# Seventeen Edits at an Acidic Surface: A Minibinder Design Walkthrough

Our target is a predicted DNA-binding protein with a PD1-like DNA-binding motif, from Halarsenatibacteraceae; the sequence shown may be one domain of it.

Target sequence: MEYTQVERGRIYALRLEEGDELPETIEELAKMENISSALVLFLGGAEKGSQVVAGPESIEDSKIEPEVKKLPEISEAAGFGTIFPDEDDEPVLHLHAAFGHGEETITGCTRRGVPIWLTGEVIIMELLNHSASRQPDEESGFDLLNIH

Starting binder, 86 residues: DEEEDELRDRAVIRPVKRMAFKAAREARELIENGQIELVDELVQEFLSRARDLIENHAKDPEKVMKIFSRVVDFLYSFIERLLAEQ

A model of the two together, with the target as the first chain:
Amino acid sequence: MEYTQVERGRIYALRLEEGDELPETIEELAKMENISSALVLFLGGAEKGSQVVAGPESIEDSKIEPEVKKLPEISEAAGFGTIFPDEDDEPVLHLHAAFGHGEETITGCTRRGVPIWLTGEVIIMELLNHSASRQPDEESGFDLLNIH
Amino acid sequence: DEEEDELRDRAVIRPVKRMAFKAAREARELIENGQIELVDELVQEFLSRARDLIENHAKDPEKVMKIFSRVVDFLYSFIERLLAEQ
Repeated sequence: MEYTQVERGRIYALRLEEGDELPETIEELAKMENISSALVLFLGGAEKGSQVVAGPESIEDSKIEPEVKKLPEISEAAGFGTIFPDEDDEPVLHLHAAFGHGEETITGCTRRGVPIWLTGEVIIMELLNHSASRQPDEESGFDLLNIH
Repeated sequence: DEEEDELRDRAVIRPVKRMAFKAAREARELIENGQIELVDELVQEFLSRARDLIENHAKDPEKVMKIFSRVVDFLYSFIERLLAEQ
């Protein structure tokens, strides 16, 4: 386990609308506002065909291969994530959400793109005074959070 | 056809929003460097290019122009805040 103390920065409330999408719109706002790290909360509608990256198909797999699902219907979504800079100091949002329609729910990462249906509400809480970043990890093949 | 028109309009809205975010970042840089006099020209260039894109490609211009109007309000509000923080 690695950890560091952070300080609260600015807090933003924003409304997403048609033409916005996760994670791109939030990452672009972060660049615009010079936000390098943040907690992000999201509530909203997700368009049919949004790509959700789910967990691996097997519980104990020697090779991790995530499943990508497309939302079959317009869905209600709630989730949260974190922004940390990558190796190029670009803000990267990792946001996971639950997407519900009827009695069905699909949960996963939004990194492949989730267009907003109708509206979304987002709270962004900036995190300050840390050196945490996402770095490529050779062993896992993922970009992992590195805390100094 | 409505689905095709919707896809075409989304293909217009997305680059317009990207252009606005870019203009916002460039406006911040100009203001922070004391080049406030260049901000108006930057914004006018964005407006001209975005309007051309909408006029040439949007299938439902009334809908796209409502979104564009909110994008413009977003950009000016951001610039006004930066100027007030001088």

Every structure and every binding effect here is computed from models, and nothing has been tested at the bench.

## 1. R70N and R81N

The first mutant has two replacements in the binder's helix 3: R to N at position 70 and R to N at position 81. In the parent, R70 forms a salt bridge with the target's E17. R81 forms one with the target's E33, though it also sits near a like charge, the target's R10.

Binding is evaluated in the model for R70N with R81N, and the pair is predicted to hurt it badly. The parent stays.

The model finds no trustworthy placement for this mutant, so there are no new contacts to read. A likely reason is charge: asparagine is neutral, and both replacements give up a positive partner for a glutamate. We can't divide the blame between them.

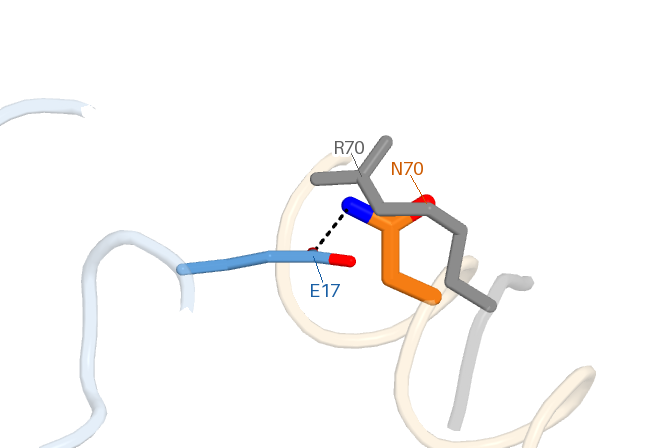
Close-up of R70N, with the old side chain in gray, the new one in orange and the target's E17 in blue. Only one of the repeated predictions is pictured each time, with dashes for its possible hydrogen bonds; the discussion ignores those that don't recur across predictions.

## 2. I13M, K22R and R25V

Now three replacements in helix 1: I to M at position 13, K to R at position 22 and R to V at position 25. In the parent, I13 rests against the target's G19, and K22 touches nothing on the target. R25 pairs with E28 and lies along K31 and M32.

For this triple mutant, we'd expect binding to be on par with the parent's. The parent stays.

V25 keeps its contact with M32 but loses the salt bridge to E28. M13 has no lasting contact, and K22R still reaches nothing. Elsewhere, the binder's K17 and K63 lose some of their contacts around E18 and D20. Perhaps a nonpolar valine beside M32 offsets some of those losses, but the contacts alone don't settle it.

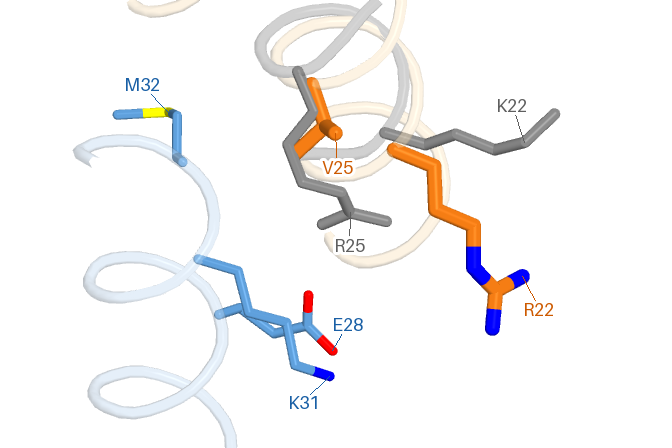
Close-up of R25V and K22R, with the target's E28, K31 and M32.

## 3. K17R, R70N and R81V

Here K becomes R at position 17, R becomes N at position 70, and R becomes V at position 81. The parent's K17 is busy: it pairs with the target's E17 and D20, hydrogen-bonds to the backbone of E18, and lies against G19 and D20. R70 and R81 hold E17 and E33, as before.

As a variant of the parent, this triple mutant is predicted to be a weaker binder of the target. The parent stays.

Again the modelled pose can't be trusted. K17R preserves the positive charge, while the other two replacements remove one each, so lost charge in helix 3 is a reasonable suspicion. It is only that, because the three changes arrive together.

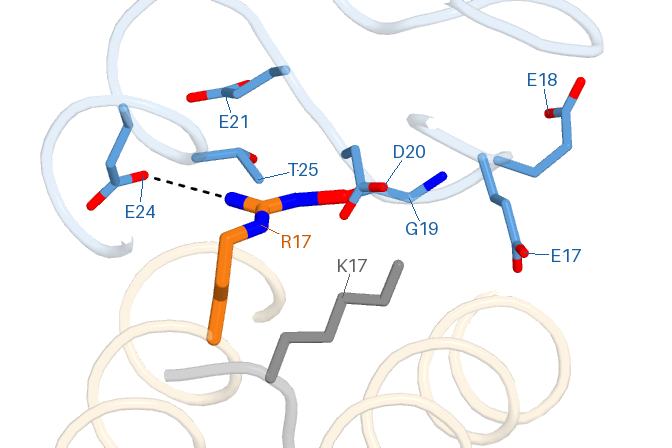
Close-up of K17R, with target residues including E17, E18, G19 and D20.

## 4. I13M, A24G and R25V

This mutant repeats I to M at position 13 and R to V at position 25, and adds A to G at position 24. In the parent, A24 sits against the target's M32, I13 against G19, and R25 against K31 and M32 with its salt bridge to E28.

After these three replacements, the binder is predicted to hold on to the target more tightly than the parent does. All three are carried forward.

V25 now lies against both K31 and M32, while G24 makes only slight contact with M32. M13 has no steady contact, and K17 and K63 lose the same contacts as in the second mutant. What differs from that mutant is A24G in place of K22R. Glycine's small size may give the helix more room near M32, though no variant tests A24G alone.

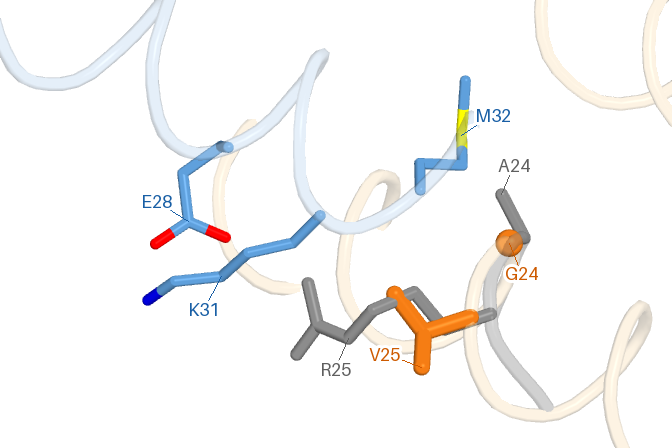
Close-up of R25V and A24G, with the target's E28, K31 and M32.

## 5. R49A

A single replacement in helix 2: R to A at position 49. The parent's R49 has no steady contact with the target.

Predicted change in binding for R49A: none. The parent stays.

A49 doesn't touch the target either. The likely reason is simple: a side chain away from the interface can lose its charge and bulk at little cost to binding.

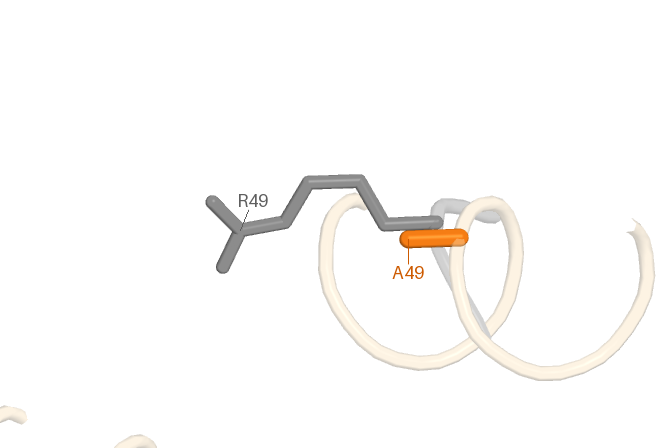
Close-up of R49A, where no target residue is close enough to be drawn.

## 6. R10M, K17F and V25F

Three helix 1 replacements: R to M at position 10, K to F at position 17 and V to F at position 25. The parent's R10 pairs with the target's E18 and E47, K17 pairs with E17 and D20, and V25 covers K31 and M32.

Binding is evaluated in the model for this triple mutant, and the replacements are predicted to hurt it severely. The parent stays.

No reliable pose emerges. Two positive side chains that faced acidic residues are now nonpolar, which probably matters. V25F adds bulk as well, and its share can't be separated.

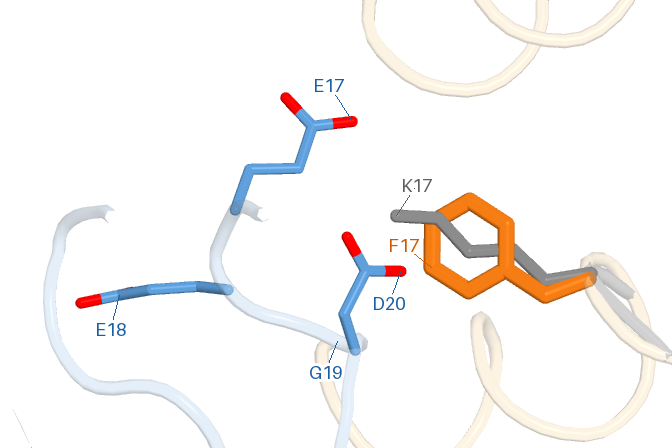
Close-up of K17F, laid onto the earlier design's pose, with the target's E17, E18, G19 and D20.

## 7. F74M

One replacement in helix 3: F to M at position 74. The parent's F74 lies against the target's M32.

For the F74M mutant, we'd expect binding to be much stronger than the parent's. The replacement is carried forward, and because it stands alone, the predicted gain belongs to it.

M74 keeps the contact with M32. Meanwhile K17 regains its hydrogen bond to the backbone of E18 and its contacts with G19 and D20. Methionine is nonpolar like phenylalanine but lacks the rigid aromatic ring, so it may suit M32 while letting the rest of the binder settle better.

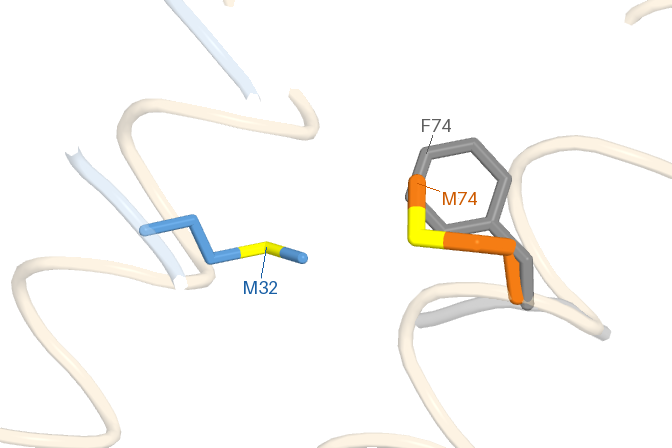
Close-up of F74M, with the target's M32.

## 8. R14S and R18K

Back in helix 1, R becomes S at position 14 and R becomes K at position 18. The parent's R14 pairs with the target's E21, and R18 with E24.

As a variant of the parent, this double mutant is predicted to be a weaker binder of the target. The parent stays.

K18 keeps the salt bridge with E24. S14 only grazes G19 and E24, and the link to E21 is gone. Serine is short and uncharged, so the loss at position 14 is the more visible one, though the two replacements were not tested apart.

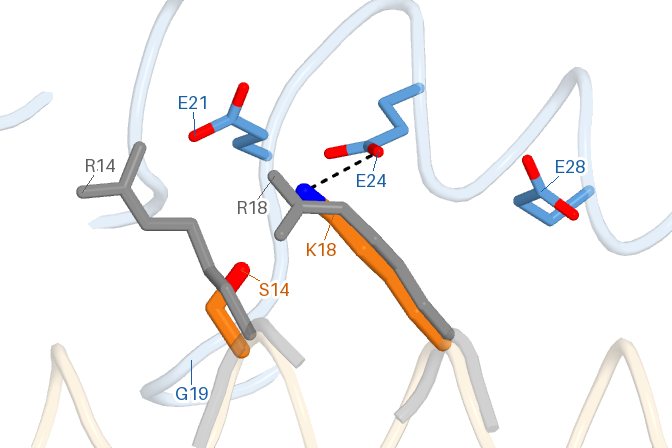
Close-up of R14S and R18K, with the target's G19, E21, E24 and E28.

## 9. R28W

A single replacement: R to W at position 28. The parent's R28 hydrogen-bonds to the backbone of the target's K31 and M32 and rests against N34.

After R28W, the binder is predicted to hold on to the target far more loosely than the parent does. The parent stays.

The model offers no dependable pose. Tryptophan is a bulky, uncharged aromatic, and it probably can't stand in for arginine's polar contacts here. With nothing else changed, this predicted loss does trace to position 28.

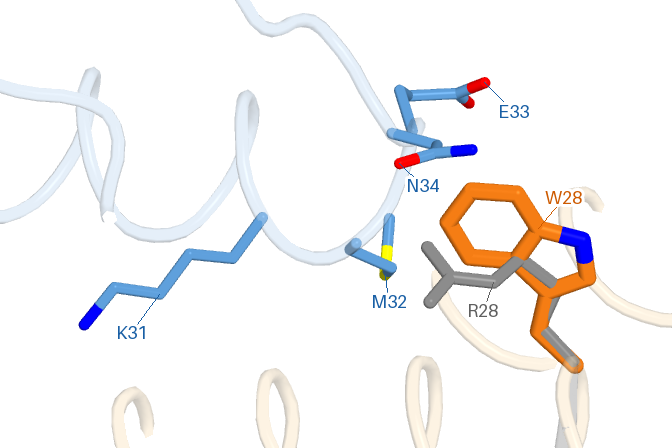
Close-up of R28W, laid onto the earlier design's pose, with the target's K31, M32, E33 and N34.

## 10. G24A and R70Y

This mutant returns G to A at position 24 and changes R to Y at position 70. The parent's G24 just brushes the target's M32. R70 pairs with E17, with the target's R15 nearby as a like charge.

Predicted change in binding for G24A with R70Y: a large decrease. The parent stays.

A24 sits against M32 again, yet Y70 finds no steady contact, and K17 loses its hold on E18, G19 and D20. Removing R70's charge opposite E17 is a plausible cause, even with R15 close by. The restored alanine may contribute too.

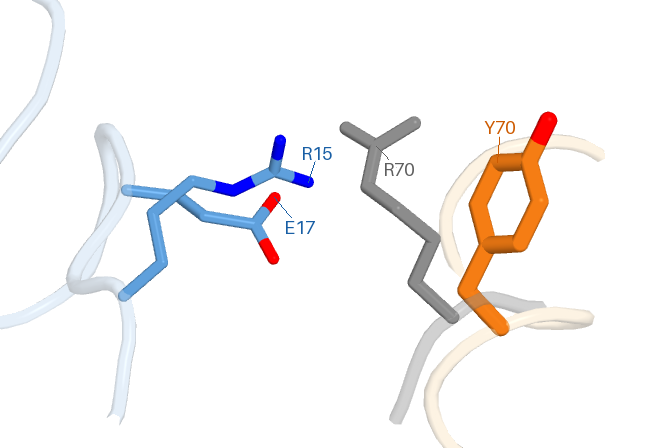
Close-up of R70Y, with the target's R15 and E17.

## 11. R14Q, F78K and R81H

R becomes Q at position 14, F becomes K at position 78, and R becomes H at position 81. In the parent, R14 pairs with the target's E21, F78 covers M32 and E33, and R81 pairs with E33.

Binding is evaluated in the model for this triple mutant, and it is predicted to suffer heavily. The parent stays.

The pose is too uncertain to interpret. One likely contributor is F78K, which puts a charged side chain where a greasy one met M32, but all three positions lose something that had touched the target.

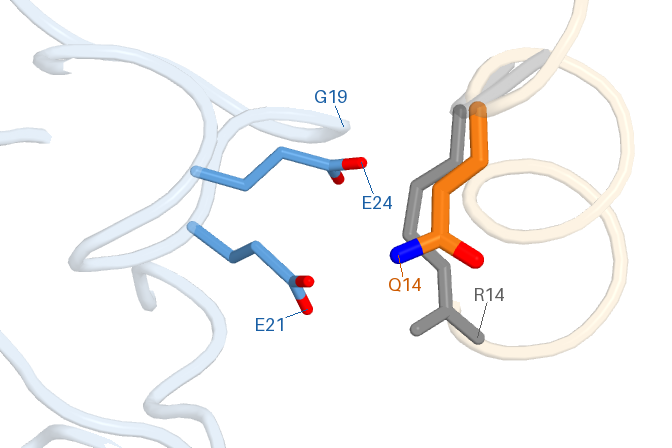
Close-up of R14Q, laid onto the earlier design's pose, with the target's G19, E21 and E24.

## 12. R10A and G24R

Two replacements in helix 1: R to A at position 10 and G to R at position 24. The parent's R10 pairs with the target's E18 and E47, while G24 lightly meets M32.

For this double mutant, we'd expect binding to be much weaker than the parent's. The parent stays.

Once more there is no pose to rely on. The mutant loses a positive charge near two glutamates and gains a large, charged side chain beside M32. Either could do harm, and the data don't choose.

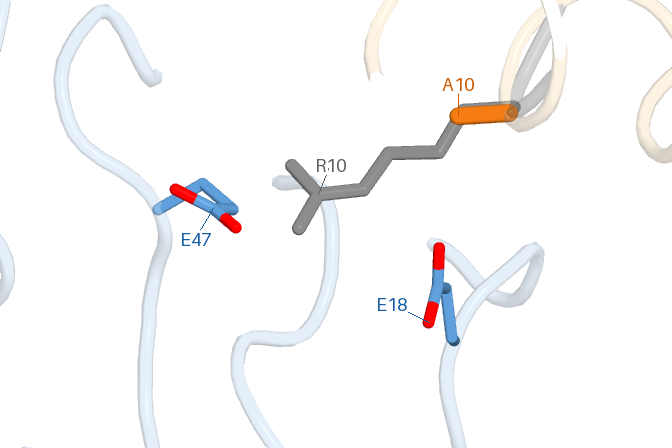
Close-up of R10A, laid onto the earlier design's pose, with the target's E18 and E47.

## 13. A20G and V71T

A becomes G at position 20 in helix 1, and V becomes T at position 71 in helix 3. Neither parent residue steadily touches the target.

As a variant of the parent, this double mutant is predicted to be a stronger binder of the target. Both replacements are carried forward.

The new side chains don't touch the target either. Around them, K17 and I67 now lie against E17, while K17 gives up its hydrogen bond to the backbone of E18. The effect must be indirect, and the contacts don't explain it fully.

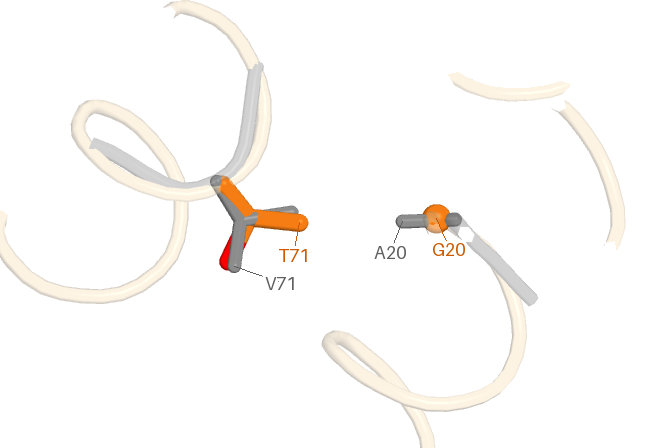
Close-up of A20G and V71T, where no target residue is close enough to be drawn.

## 14. E41A and R49A

In helix 2, E becomes A at position 41 and R becomes A at position 49, this time on the newer parent. Neither parent residue reaches the target.

After E41A with R49A, the binder is predicted to hold on to the target about as tightly as the parent does. The parent stays.

Neither alanine makes a contact. As with R49A alone, distance from the interface is the likely reason.

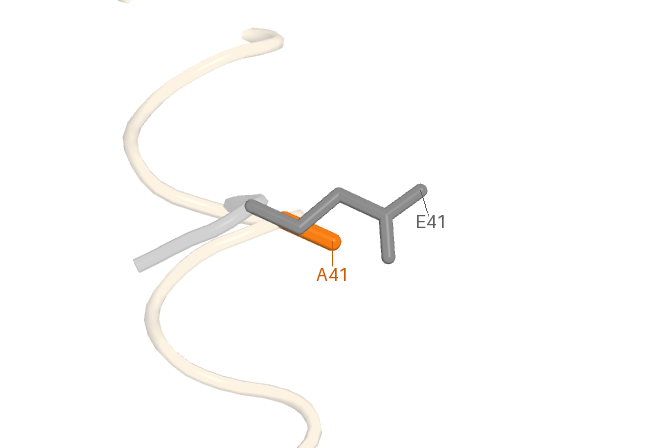
Close-up of E41A, where no target residue is close enough to be drawn.

## 15. R14N and F78V

R becomes N at position 14, and F becomes V at position 78. The parent's R14 now only skims the target's G19, E21 and E24, while F78 covers M32 and E33.

Predicted change in binding for R14N with F78V: a large decrease. The parent stays.

N14 actually gains contacts: hydrogen bonds to the backbone of G19 and to E24. V78 still meets M32 but no longer E33, and both M13 and R70 lose packing contacts. Valine is smaller than phenylalanine, so it probably covers less of the surface. New hydrogen bonds evidently don't guarantee a better prediction.

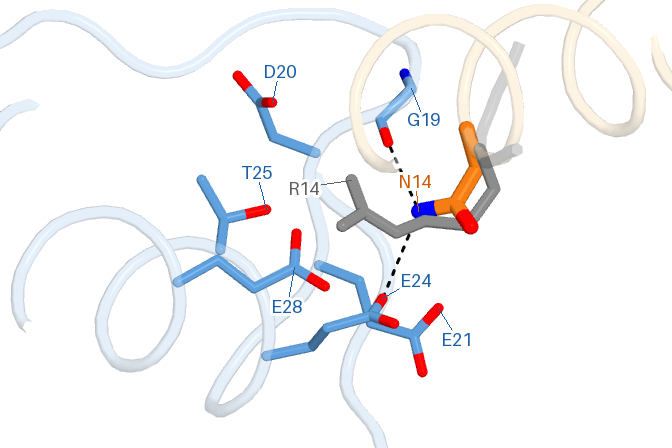
Close-up of R14N, with target residues including G19, E21 and E24.

## 16. R14T, G24L and R28Y

R becomes T at position 14, G becomes L at position 24, and R becomes Y at position 28. The parent's R14 and G24 make only light contact, with G19, E21 and E24 for the first and M32 for the second. R28 hydrogen-bonds to the backbone of K31 and M32 and rests on N34.

Binding is evaluated in the model for this triple mutant, and the replacements are predicted to hurt it greatly. The parent stays.

No credible pose results. R28Y swaps a charged side chain for an uncharged aromatic one, as R28W did, so it is a natural suspect. Leucine's extra bulk at position 24 is another.

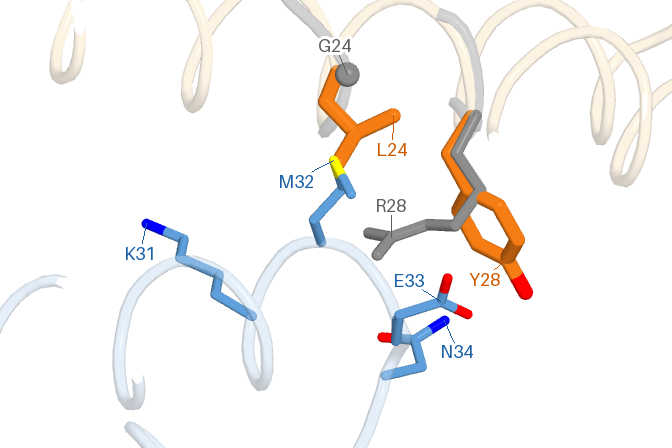
Close-up of R28Y and G24L, laid onto the earlier design's pose, with the target's K31, M32, E33 and N34.

## 17. R49A and E62A

R becomes A at position 49 in helix 2, and E becomes A at position 62 in helix 3. Neither parent residue contacts the target.

For this double mutant, we'd expect binding to be on par with the parent's. The parent stays.

The alanines touch nothing on the target, which again fits positions outside the interface.

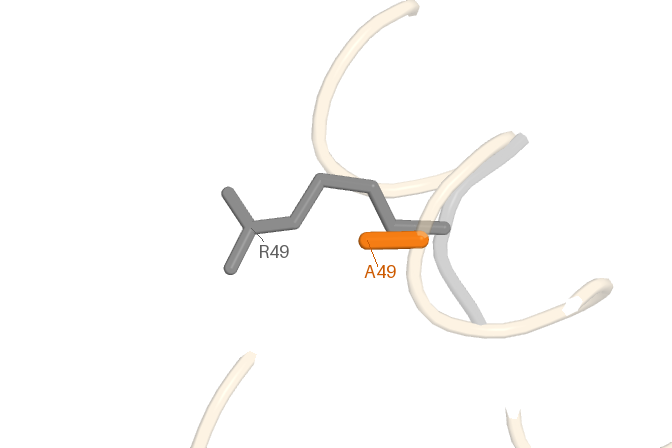
Close-up of R49A, where no target residue is close enough to be drawn.

## The final design

The best design overall is the parent that emerged from the thirteenth mutant. It carries I13M, A20G, A24G, R25V, V71T and F74M, and is predicted to bind much more strongly than the starting binder.

Final binder: DEEEDELRDRAVMRPVKRMGFKAGVEARELIENGQIELVDELVQEFLSRARDLIENHAKDPEKVMKIFSRTVDMLYSFIERLLAEQ

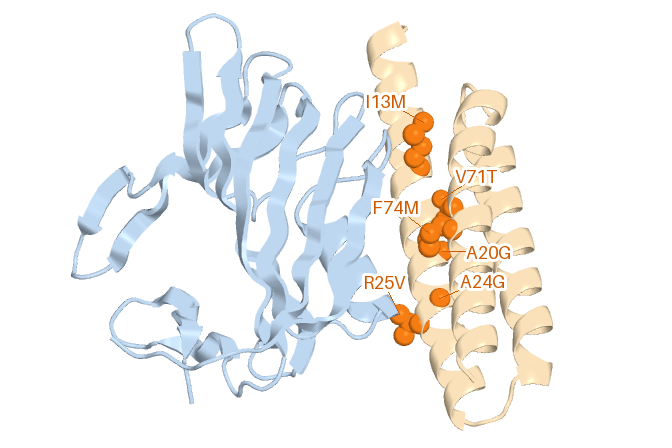
The whole final complex, with the target in pale blue, the binder in pale orange, and the side chains that differ from the start as orange spheres.

## What this target wants from a binder

The predictions favor a binder that brings positive charge to an acidic surface and a modest greasy patch to M32.

Positive side chains belong at binder positions 10, 14, 17, 18, 28, 70 and 81. Most face the target's acidic residues: E47 for R10, E17 and D20 for K17, E24 and E28 for R18, E17 for R70, and E33 for R81. R28 instead reaches the backbone of K31 and M32. The evidence is firmest there, since R28W fails in the predictions on its own. At 10, 14, 70 and 81, every uncharged or weakly charged substitute appears in a losing combination, so the case is consistent but shared. At 18, lysine keeps the salt bridge, but its effect on binding isn't isolated.

Around M32, nonpolar side chains are favored. Methionine at 74 has the clearest support, being a large predicted gain by itself. Phenylalanine at 78 looks worth keeping, and valine at 25 sits in a winning combination. Glycine at 24 does too, while alanine, arginine and leucine there all appear in losing ones.

What to avoid, then, is neutralizing the positive side chains, placing a bulky aromatic at 28, or adding bulk at 24. Positions 41, 49 and 62 seem free to change, with little predicted effect. Positions 20 and 71 are a reminder that residues without target contacts can still matter, for reasons the contacts don't reveal.